The target was a bacterial universal stress protein.

Target sequence: MRILVALDQSPFATKVLEKALLLAKHQTAALTIMTVAEDFMDIGDYMDTTAVTDKLFQAAKKAAEGYAAKAKAAEVEASVVVEQGVSPANLIISQAESGKFDLIVMGHQGKSGLSRFLIGSVASRVVSHAPCSVLVIR

Starting minibinder sequence: LSRFNLREIEVEGKTYRAPILTPPPDEILEVSITEDGKFLRVYFIQYEDGEPDEFEIFFPISYLQ

In silico complex, binder last:
């Protein structure tokens, strides 16, 4: 069984990772930690977004180092992928397809965290197009 | 999740075979089919140290055949 856990750098990402680690142990699953950051390259011709985009990628990279350390401390062997793109949902879906994952694990809310009562647009899009099972942590 | 045993459940008057979750849910709140008909959705709670954690799992209908 192959599990892909998709994380951003929101405070909720820690809970998502902890649940994914417990699940990977229980299922004796191969875990891949995917840290995703947004990119604004699709509007770069209209405005310079390079500084913001680079800052978001460095934050995702730093968060991935922390997530890898948590997996190691929990004695879970995990692969780590850091991705950036204009559509985090499309990145997650593509990773699940190419890696032949059996389960995507993700949070119900993204980086905004402003609405705890609504499913995030990233999670909704991933569910709608997933090539495998999806577990959403609330 | 292919490691789960299956049990019969009824959703909207039709019978489906659903995976038995491990660890099992403490409370199943809803079982439904997604609007596009592609997934079985199970909304459930598990308690950890007395704290309720909420989950939604979506199984492709092809897993249930």
């Amino acid at each position: 069984m192959r599990i892909l856990v998709a994380l951003d750098q929101s405070p909720f990402a820690t809970k998502v990772l902890e649940k994914a680690l417990l699940l990977a142990k229980h299922q004796t699953a191969a875990l891949t930690i995917m840290t995703v950051a947004e990119d604004f390259m699709d509007i770069g011709d209209y405005m310079d977004t390079t500084a913001v985009t680079d800052k978001l990628f460095q934050a995702a990279k730093k968060a991935a180092e922390g997530y890898a350390a948590k997996a190691k401390a929990a004695e879970v062997e995990a692969s780590v992928v850091v991705e950036q793109g204009v559509s985090p949902a499309n990145l997650i879906i593509s990773q699940a397809e190419s890696g032949k994952f059996d389960l995507i694990v993700m949070g119900h809310q993204g980086k905004s965290g402003l609405s705890r009562f609504l499913i995030g647009s990233v999670a909704s899009r991933v569910v709608s197009h997933a090539p495998c099972s999806v577990l959403v942590i609330r | 999740l292919s490691r789960f045993n299956l049990r019969e459940i009824e959703v909207e008057g039709k019978t489906y075979r659903a995976p038995i979750l491990t660890p099992p849910p403490d409370e199943i709140l809803e079982v439904s089919i997604t609007e596009d008909g592609k997934f079985l959705r199970v909304y459930f709670i598990q308690y950890e140290d007395g704290e309720p954690d909420e989950f939604e799992i979506f199984f492709p209908i092809s897993y249930l055949q």

All structures and effects on binding described here were computed, not measured, and are best read as informed estimates.

## Variant 1: E48Q

At first pass, E48Q seemed to leave predicted binding unchanged, and the starting design remained the current lead. The binder's Glu48, on strand 4, had formed a salt bridge with Lys19 on a target helix. Glutamine made a hydrogen bond to the same lysine, suggesting that the negative charge was dispensable.

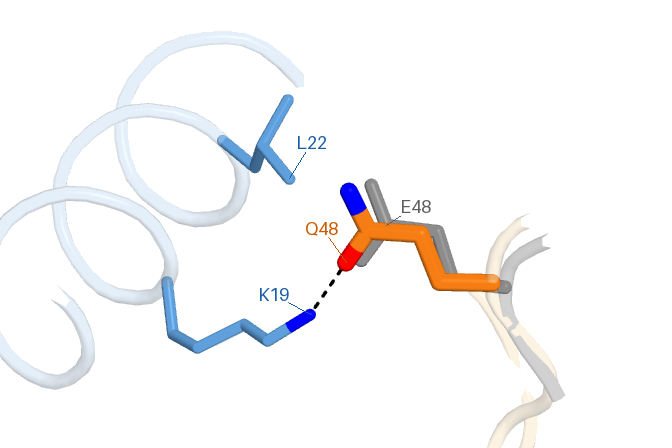
E48Q beside target Lys19 and Leu22, with the old side chain gray, the new one orange and target residues blue. These views use one predicted model apiece and draw its polar contacts as dashes; the discussion ignores those that don't recur across predictions.

## Variant 2: F55N

With F55N included, the binder was expected to underperform the current lead, so the substitution was dropped. Phe55, on binder strand 5, had rested against the target's Lys19, Leu135 and Ile137. The variant could not be placed reliably on the target. Small, polar asparagine was presumably a poor cover for these aliphatic surfaces.

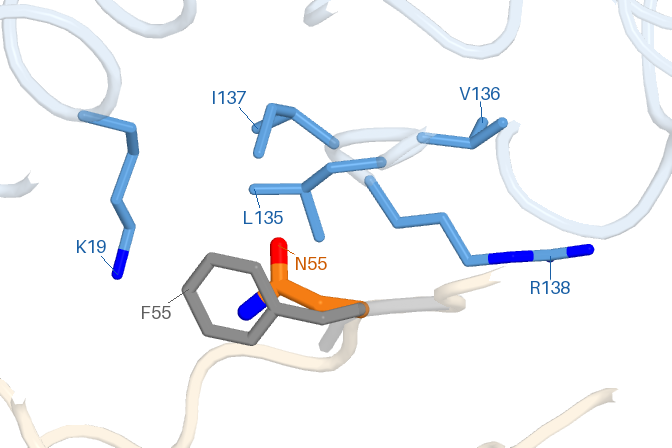
F55N with target Lys19, Leu135, Val136, Ile137 and Arg138.

## Variant 3: F58A

F58A was predicted to lower affinity sharply and was discarded. Phe58, also on binder strand 5, had lain against the target's Val127, Val134 and Val136 while hydrogen-bonding to Val134, backbone to backbone. With alanine, no dependable bound arrangement emerged. Alanine can make the same backbone bond, so the likely cost was the ring's hydrophobic contact.

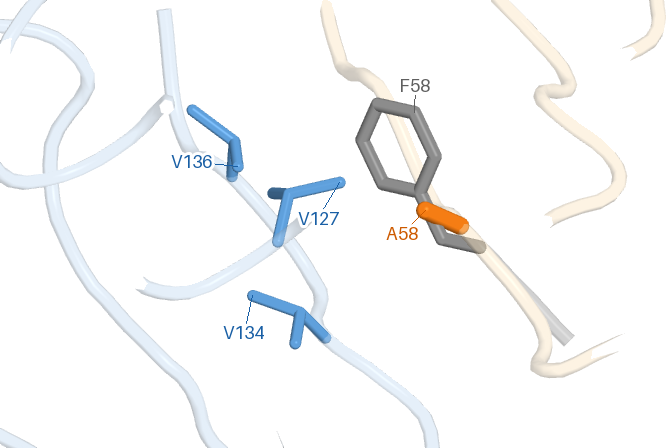
F58A with target Val127, Val134 and Val136.

## Variant 4: D36N and S62K

On this prediction, D36N and S62K together strengthened binding, and the variant became the current lead. Both lay in binder loops. Asn36 only grazed the target's Ser128, as aspartate had, and position 62 made no lasting contact before or after. The binder's Phe39 newly met target Ala130, which may have helped, but neither substitution could be credited alone.

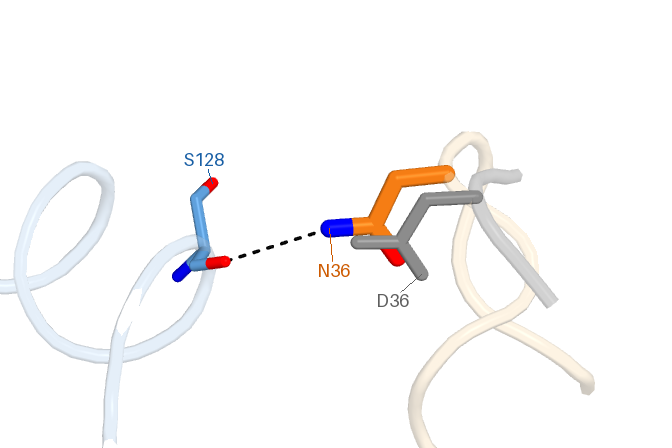
D36N beside target Ser128.

## Variant 5: T22E and Y63N

T22E with Y63N counted as a gain in predicted binding, and both were carried forward. The binder's Thr22, in a loop, had hydrogen-bonded through its backbone to target Gln27, whereas Glu22 merely brushed the target's Leu23, His26 and Gln27. Binder position 63 lost its faint contact with target Pro131.

Any benefit seemed to arise elsewhere: the binder's Leu21 settled against target Leu23, and its Glu54 formed a salt bridge with target Arg116.

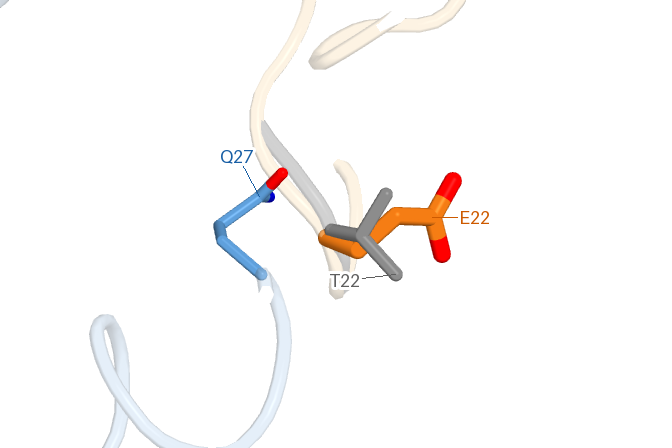
T22E beside target Gln27.

## Variant 6: F59Y

Of the current lead and the F59Y variant, the variant was the better predicted binder, and it took over. Phenylalanine and tyrosine at this strand 5 position both made only glancing contact with target Ser133. The contacts did not explain why the added hydroxyl helped.

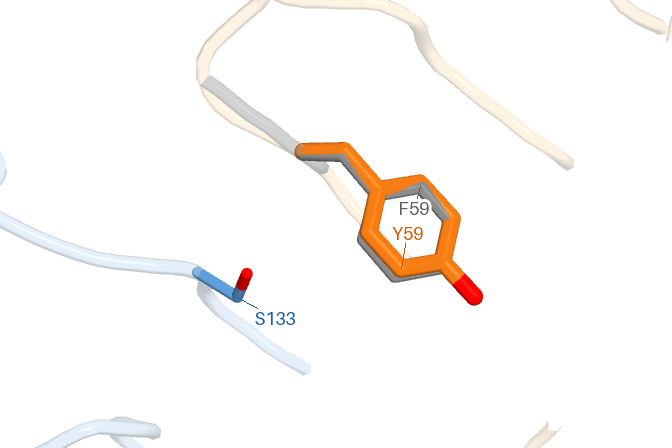
F59Y beside target Ser133.

## Variant 7: A18V, I20F and F44Y

A18V, I20F and F44Y together appeared to help binding in the prediction and were all retained. Binder position 18, on strand 2, stayed clear of the target, and loop position 20 lost its light touch on target Gln27. On strand 4, Tyr44 leaned against target Leu135 as phenylalanine had.

The binder's Leu21 extended its contacts to the target's Met1 and Gln27. The substitutions may have repositioned that loop, although their contributions could not be separated.

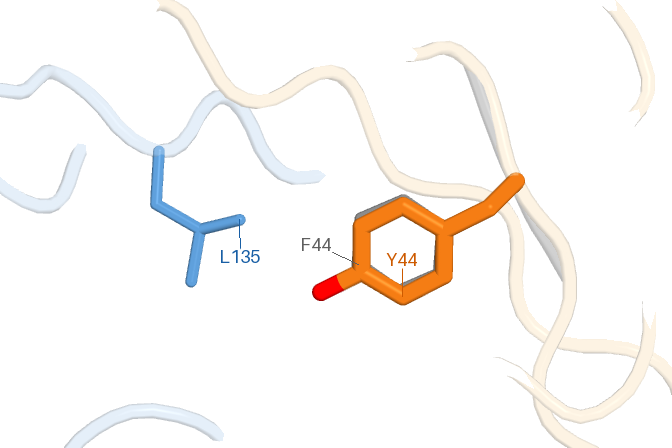
F44Y beside target Leu135.

## Variant 8: N36M, E56D and F58L

A binder carrying N36M, E56D and F58L was expected to fall behind the current lead, and none was kept. The binder's Asn36, which by now hydrogen-bonded to the backbone of target Ser128, gave way to a methionine with no stable contact. Asp56 preserved the backbone bond to target Val136 and the salt bridge to Arg138, but no longer lay along that arginine. Leu58 kept its backbone bond and reached target Val127, yet lost side-chain contact with Val134 and Val136.

The binder's Phe39 also left target Ala130, while its Glu35 gained contacts with target Val127 and Ser128. Poorer coverage by the smaller side chains was a plausible cause, though none was isolated.

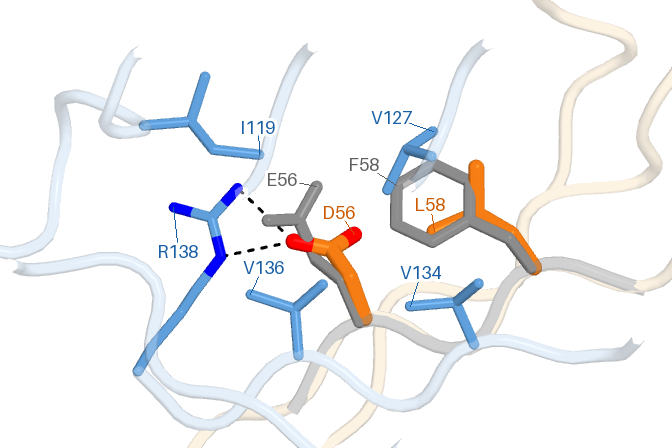
F58L and E56D with target Ile119, Val127, Val134, Val136 and Arg138.

## Variant 9: D53E and F58Y

D53E with F58Y was classed as preserving predicted affinity and was not adopted. The binder's Asp53 had formed salt bridges with the target's Lys15 and Lys19; glutamate kept only the latter, while binder Glu54 gained one with target Arg138. Tyr58 reproduced the contacts of phenylalanine with the target's Val127, Val134 and Val136, suggesting that either ring suited this patch.

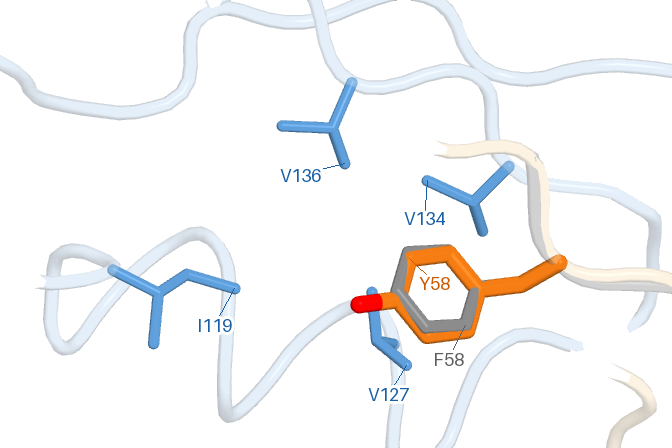
F58Y with target Ile119, Val127, Val134 and Val136.

## Variant 10: E56S, I57V and Y59A

According to the prediction, E56S, I57V and Y59A together weakened binding, so the current lead stood. All shortened side chains on binder strand 5. Ser56 kept the backbone bond to target Val136 but lost the salt bridge and packing with Arg138. Val57 only skimmed the target's Val134 and Leu135, where isoleucine had sat firmly against Leu135. Ala59, like tyrosine, hardly met target Ser133.

The binder's Arg41 now lay near the like-charged target Arg138, and its Glu22 lost a backbone bond to target Gln27 that the current lead had regained. Backbone pairing apparently could not make up for the missing side-chain contacts.

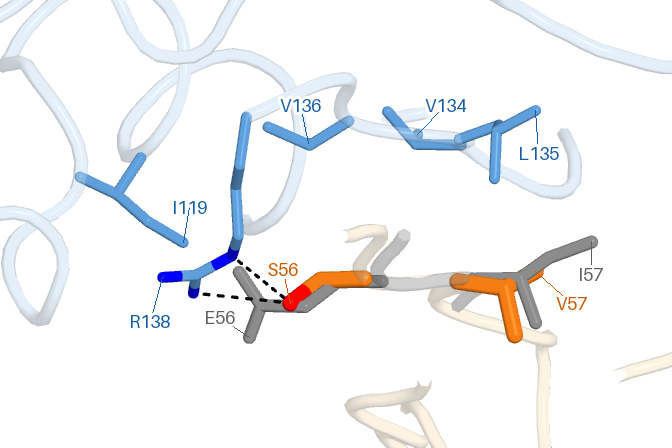
E56S and I57V with target Ile119, Val134, Leu135, Val136 and Arg138.

## Variant 11: E54M

E54M could be called neutral for predicted binding and was not carried forward. Met54, on binder strand 5, gave up the salt bridge to target Arg116 but retained both the backbone bond and the packing with Arg138. The binder's Leu21 also lost touch with target Met1. Neither lost contact seemed essential.

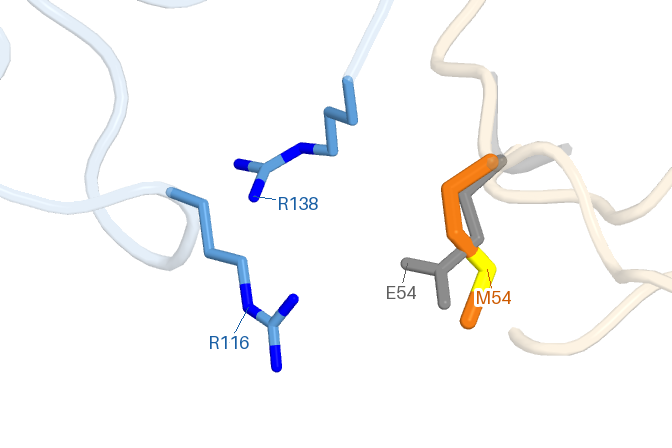
E54M with target Arg116 and Arg138.

## Variant 12: E48D and F58Y

Between the current lead and the variant with E48D and F58Y, neither was the better predicted binder, and the current lead stayed. The binder's shorter Asp48 still paired with target Lys19, and Tyr58 again covered the target's valine patch. Binder Arg41 approached target Arg138, and binder Glu54 lost its bridge to target Arg116, without evident net cost.

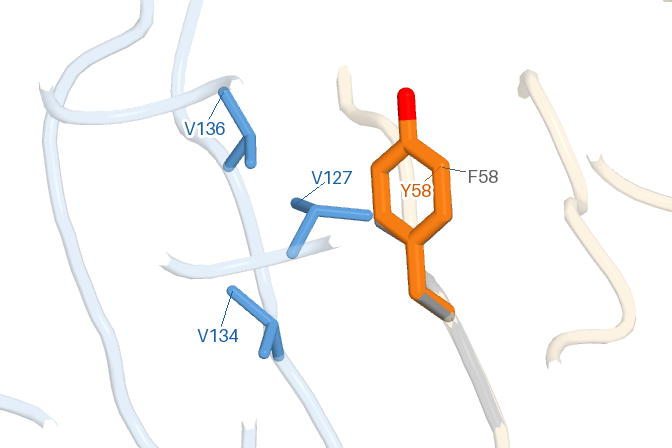
F58Y with target Val127, Val134 and Val136.

## Variant 13: L1M and P19K

L1M and P19K seemed to make little difference to modelled binding and were set aside. Neither binder position, at the N-terminus and on strand 2 respectively, engaged the target consistently before or after. The contacts of binder Leu21 with target Met1 and binder Glu54 with target Arg116 disappeared, again looking dispensable.

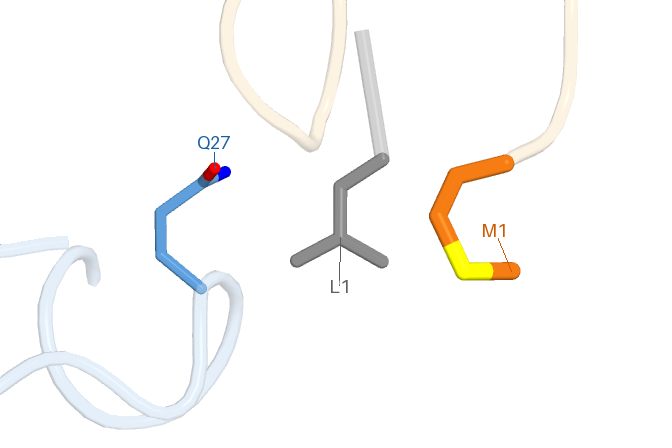
L1M with target Gln27.

## Variant 14: E22I and E48R

With E22I and E48R in place, the binder was expected to track the current lead closely, and neither was adopted. The binder's Glu22 had rested on target His26 and bonded through its backbone to Gln27. Isoleucine made only faint contacts there, and binder Leu21 also lost target Gln27.

Arg48 replaced the binder's salt bridge to target Lys19 with a close approach of like charges. Tolerance of even this reversal suggested that the bridge contributed little.

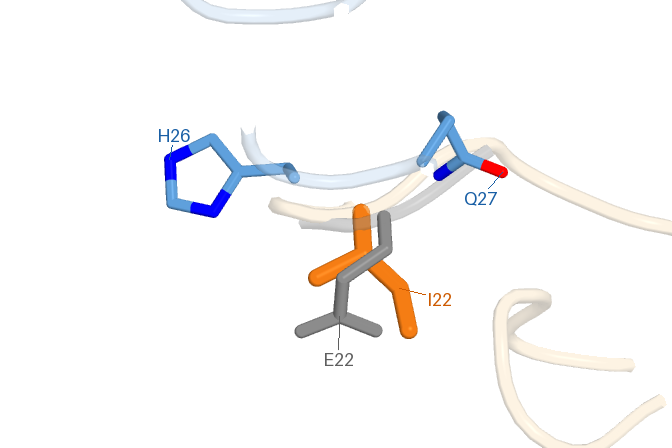
E22I with target His26 and Gln27.

## Variant 15: L1I, L21F and P60E

The combination of L1I, L21F and P60E was predicted to lower affinity and was rejected. Binder position 1 remained out of contact. Phe21 kept the contacts of leucine with the target's Met1, Leu23 and Gln27 and added Leu103. Glu60 still lay against target Cys132, but exchanged the packing of proline on Ser133 for a backbone hydrogen bond.

Meanwhile, the binder's Glu22, Pro23 and Phe39 lost interactions with the target's Gln27, His26 and Val127, respectively. A bulkier loop residue or the loss of a rigid proline may have disturbed the fit.

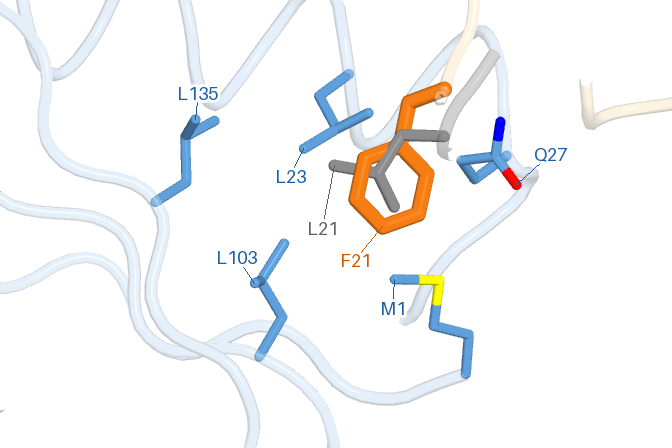
L21F with target Met1, Leu23, Gln27, Leu103 and Leu135.

## Variant 16: F39Y and F55D

In the prediction, F39Y with F55D made binding weaker, and the current lead was retained. Tyr39, on binder strand 4, hydrogen-bonded to the backbone of the target's Val127 and Ala130, and its packing shifted from Ala130 to Ser128 while staying on Val127. The binder's Asp55 kept target Ile137 and gained a salt bridge to Lys19 and a bond to the Arg138 backbone, but lost Leu135.

The binder's Glu48 lost its bridge to target Lys19, and its Glu54 and Glu56 no longer lay against target Arg138. As F55N had hinted, polar contacts were probably a poor exchange for the ring, although F39Y was not tested alone.

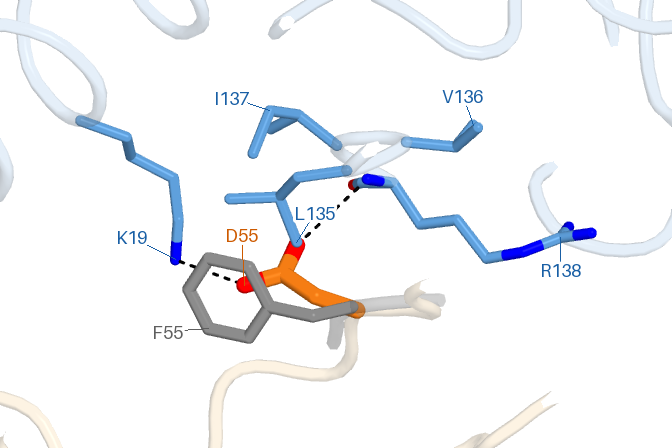
F55D with target Lys19, Leu135, Val136, Ile137 and Arg138.

## The resulting design

The best design was variant 7, which carried A18V, I20F, T22E, D36N, F44Y, F59Y, S62K and Y63N. It was predicted to bind far better than the starting design, with a confidently modelled interface.

Final sequence: LSRFNLREIEVEGKTYRVPFLEPPPDEILEVSITENGKFLRVYYIQYEDGEPDEFEIFYPIKNLQ

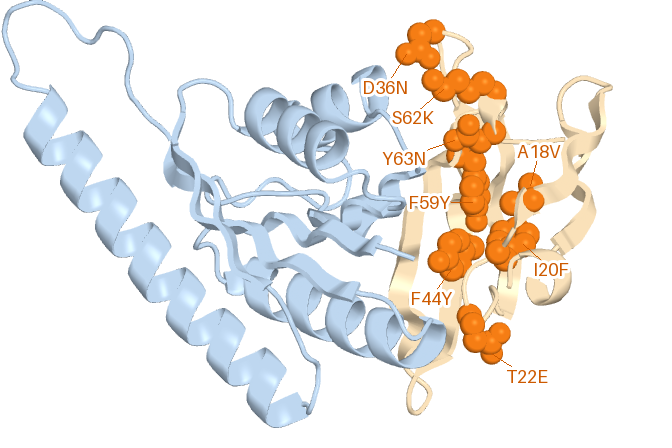
The final complex, with the target pale blue, the binder pale orange and side chains that differ from the start as orange spheres.

## What the target favored

The predictions favored a binder strand paired through its backbone, at positions 54, 56 and 58, with the target's Arg138, Val136 and Val134. Aromatic side chains appeared to anchor it: Phe55 over the target's Lys19, Leu135 and Ile137, and phenylalanine or tyrosine at 58 over its Val127, Val134 and Val136.

Less certain support, drawn from combined substitutions, went to the binder's Glu56 against target Arg138, Ile57 against Leu135, Pro60 against Cys132 and Ser133, and Phe39 against Val127 and Ala130. The binder's Leu21 loop added contact with the target helix bearing Leu23 and Gln27. Tyr59 was preferred to phenylalanine for no visible reason, while the charges at binder positions 48 and 54 were negotiable.

Above all, the predictions argued against small polar residues at binder position 55, removal of the ring at 58, and shortening several side chains along the paired strand at once.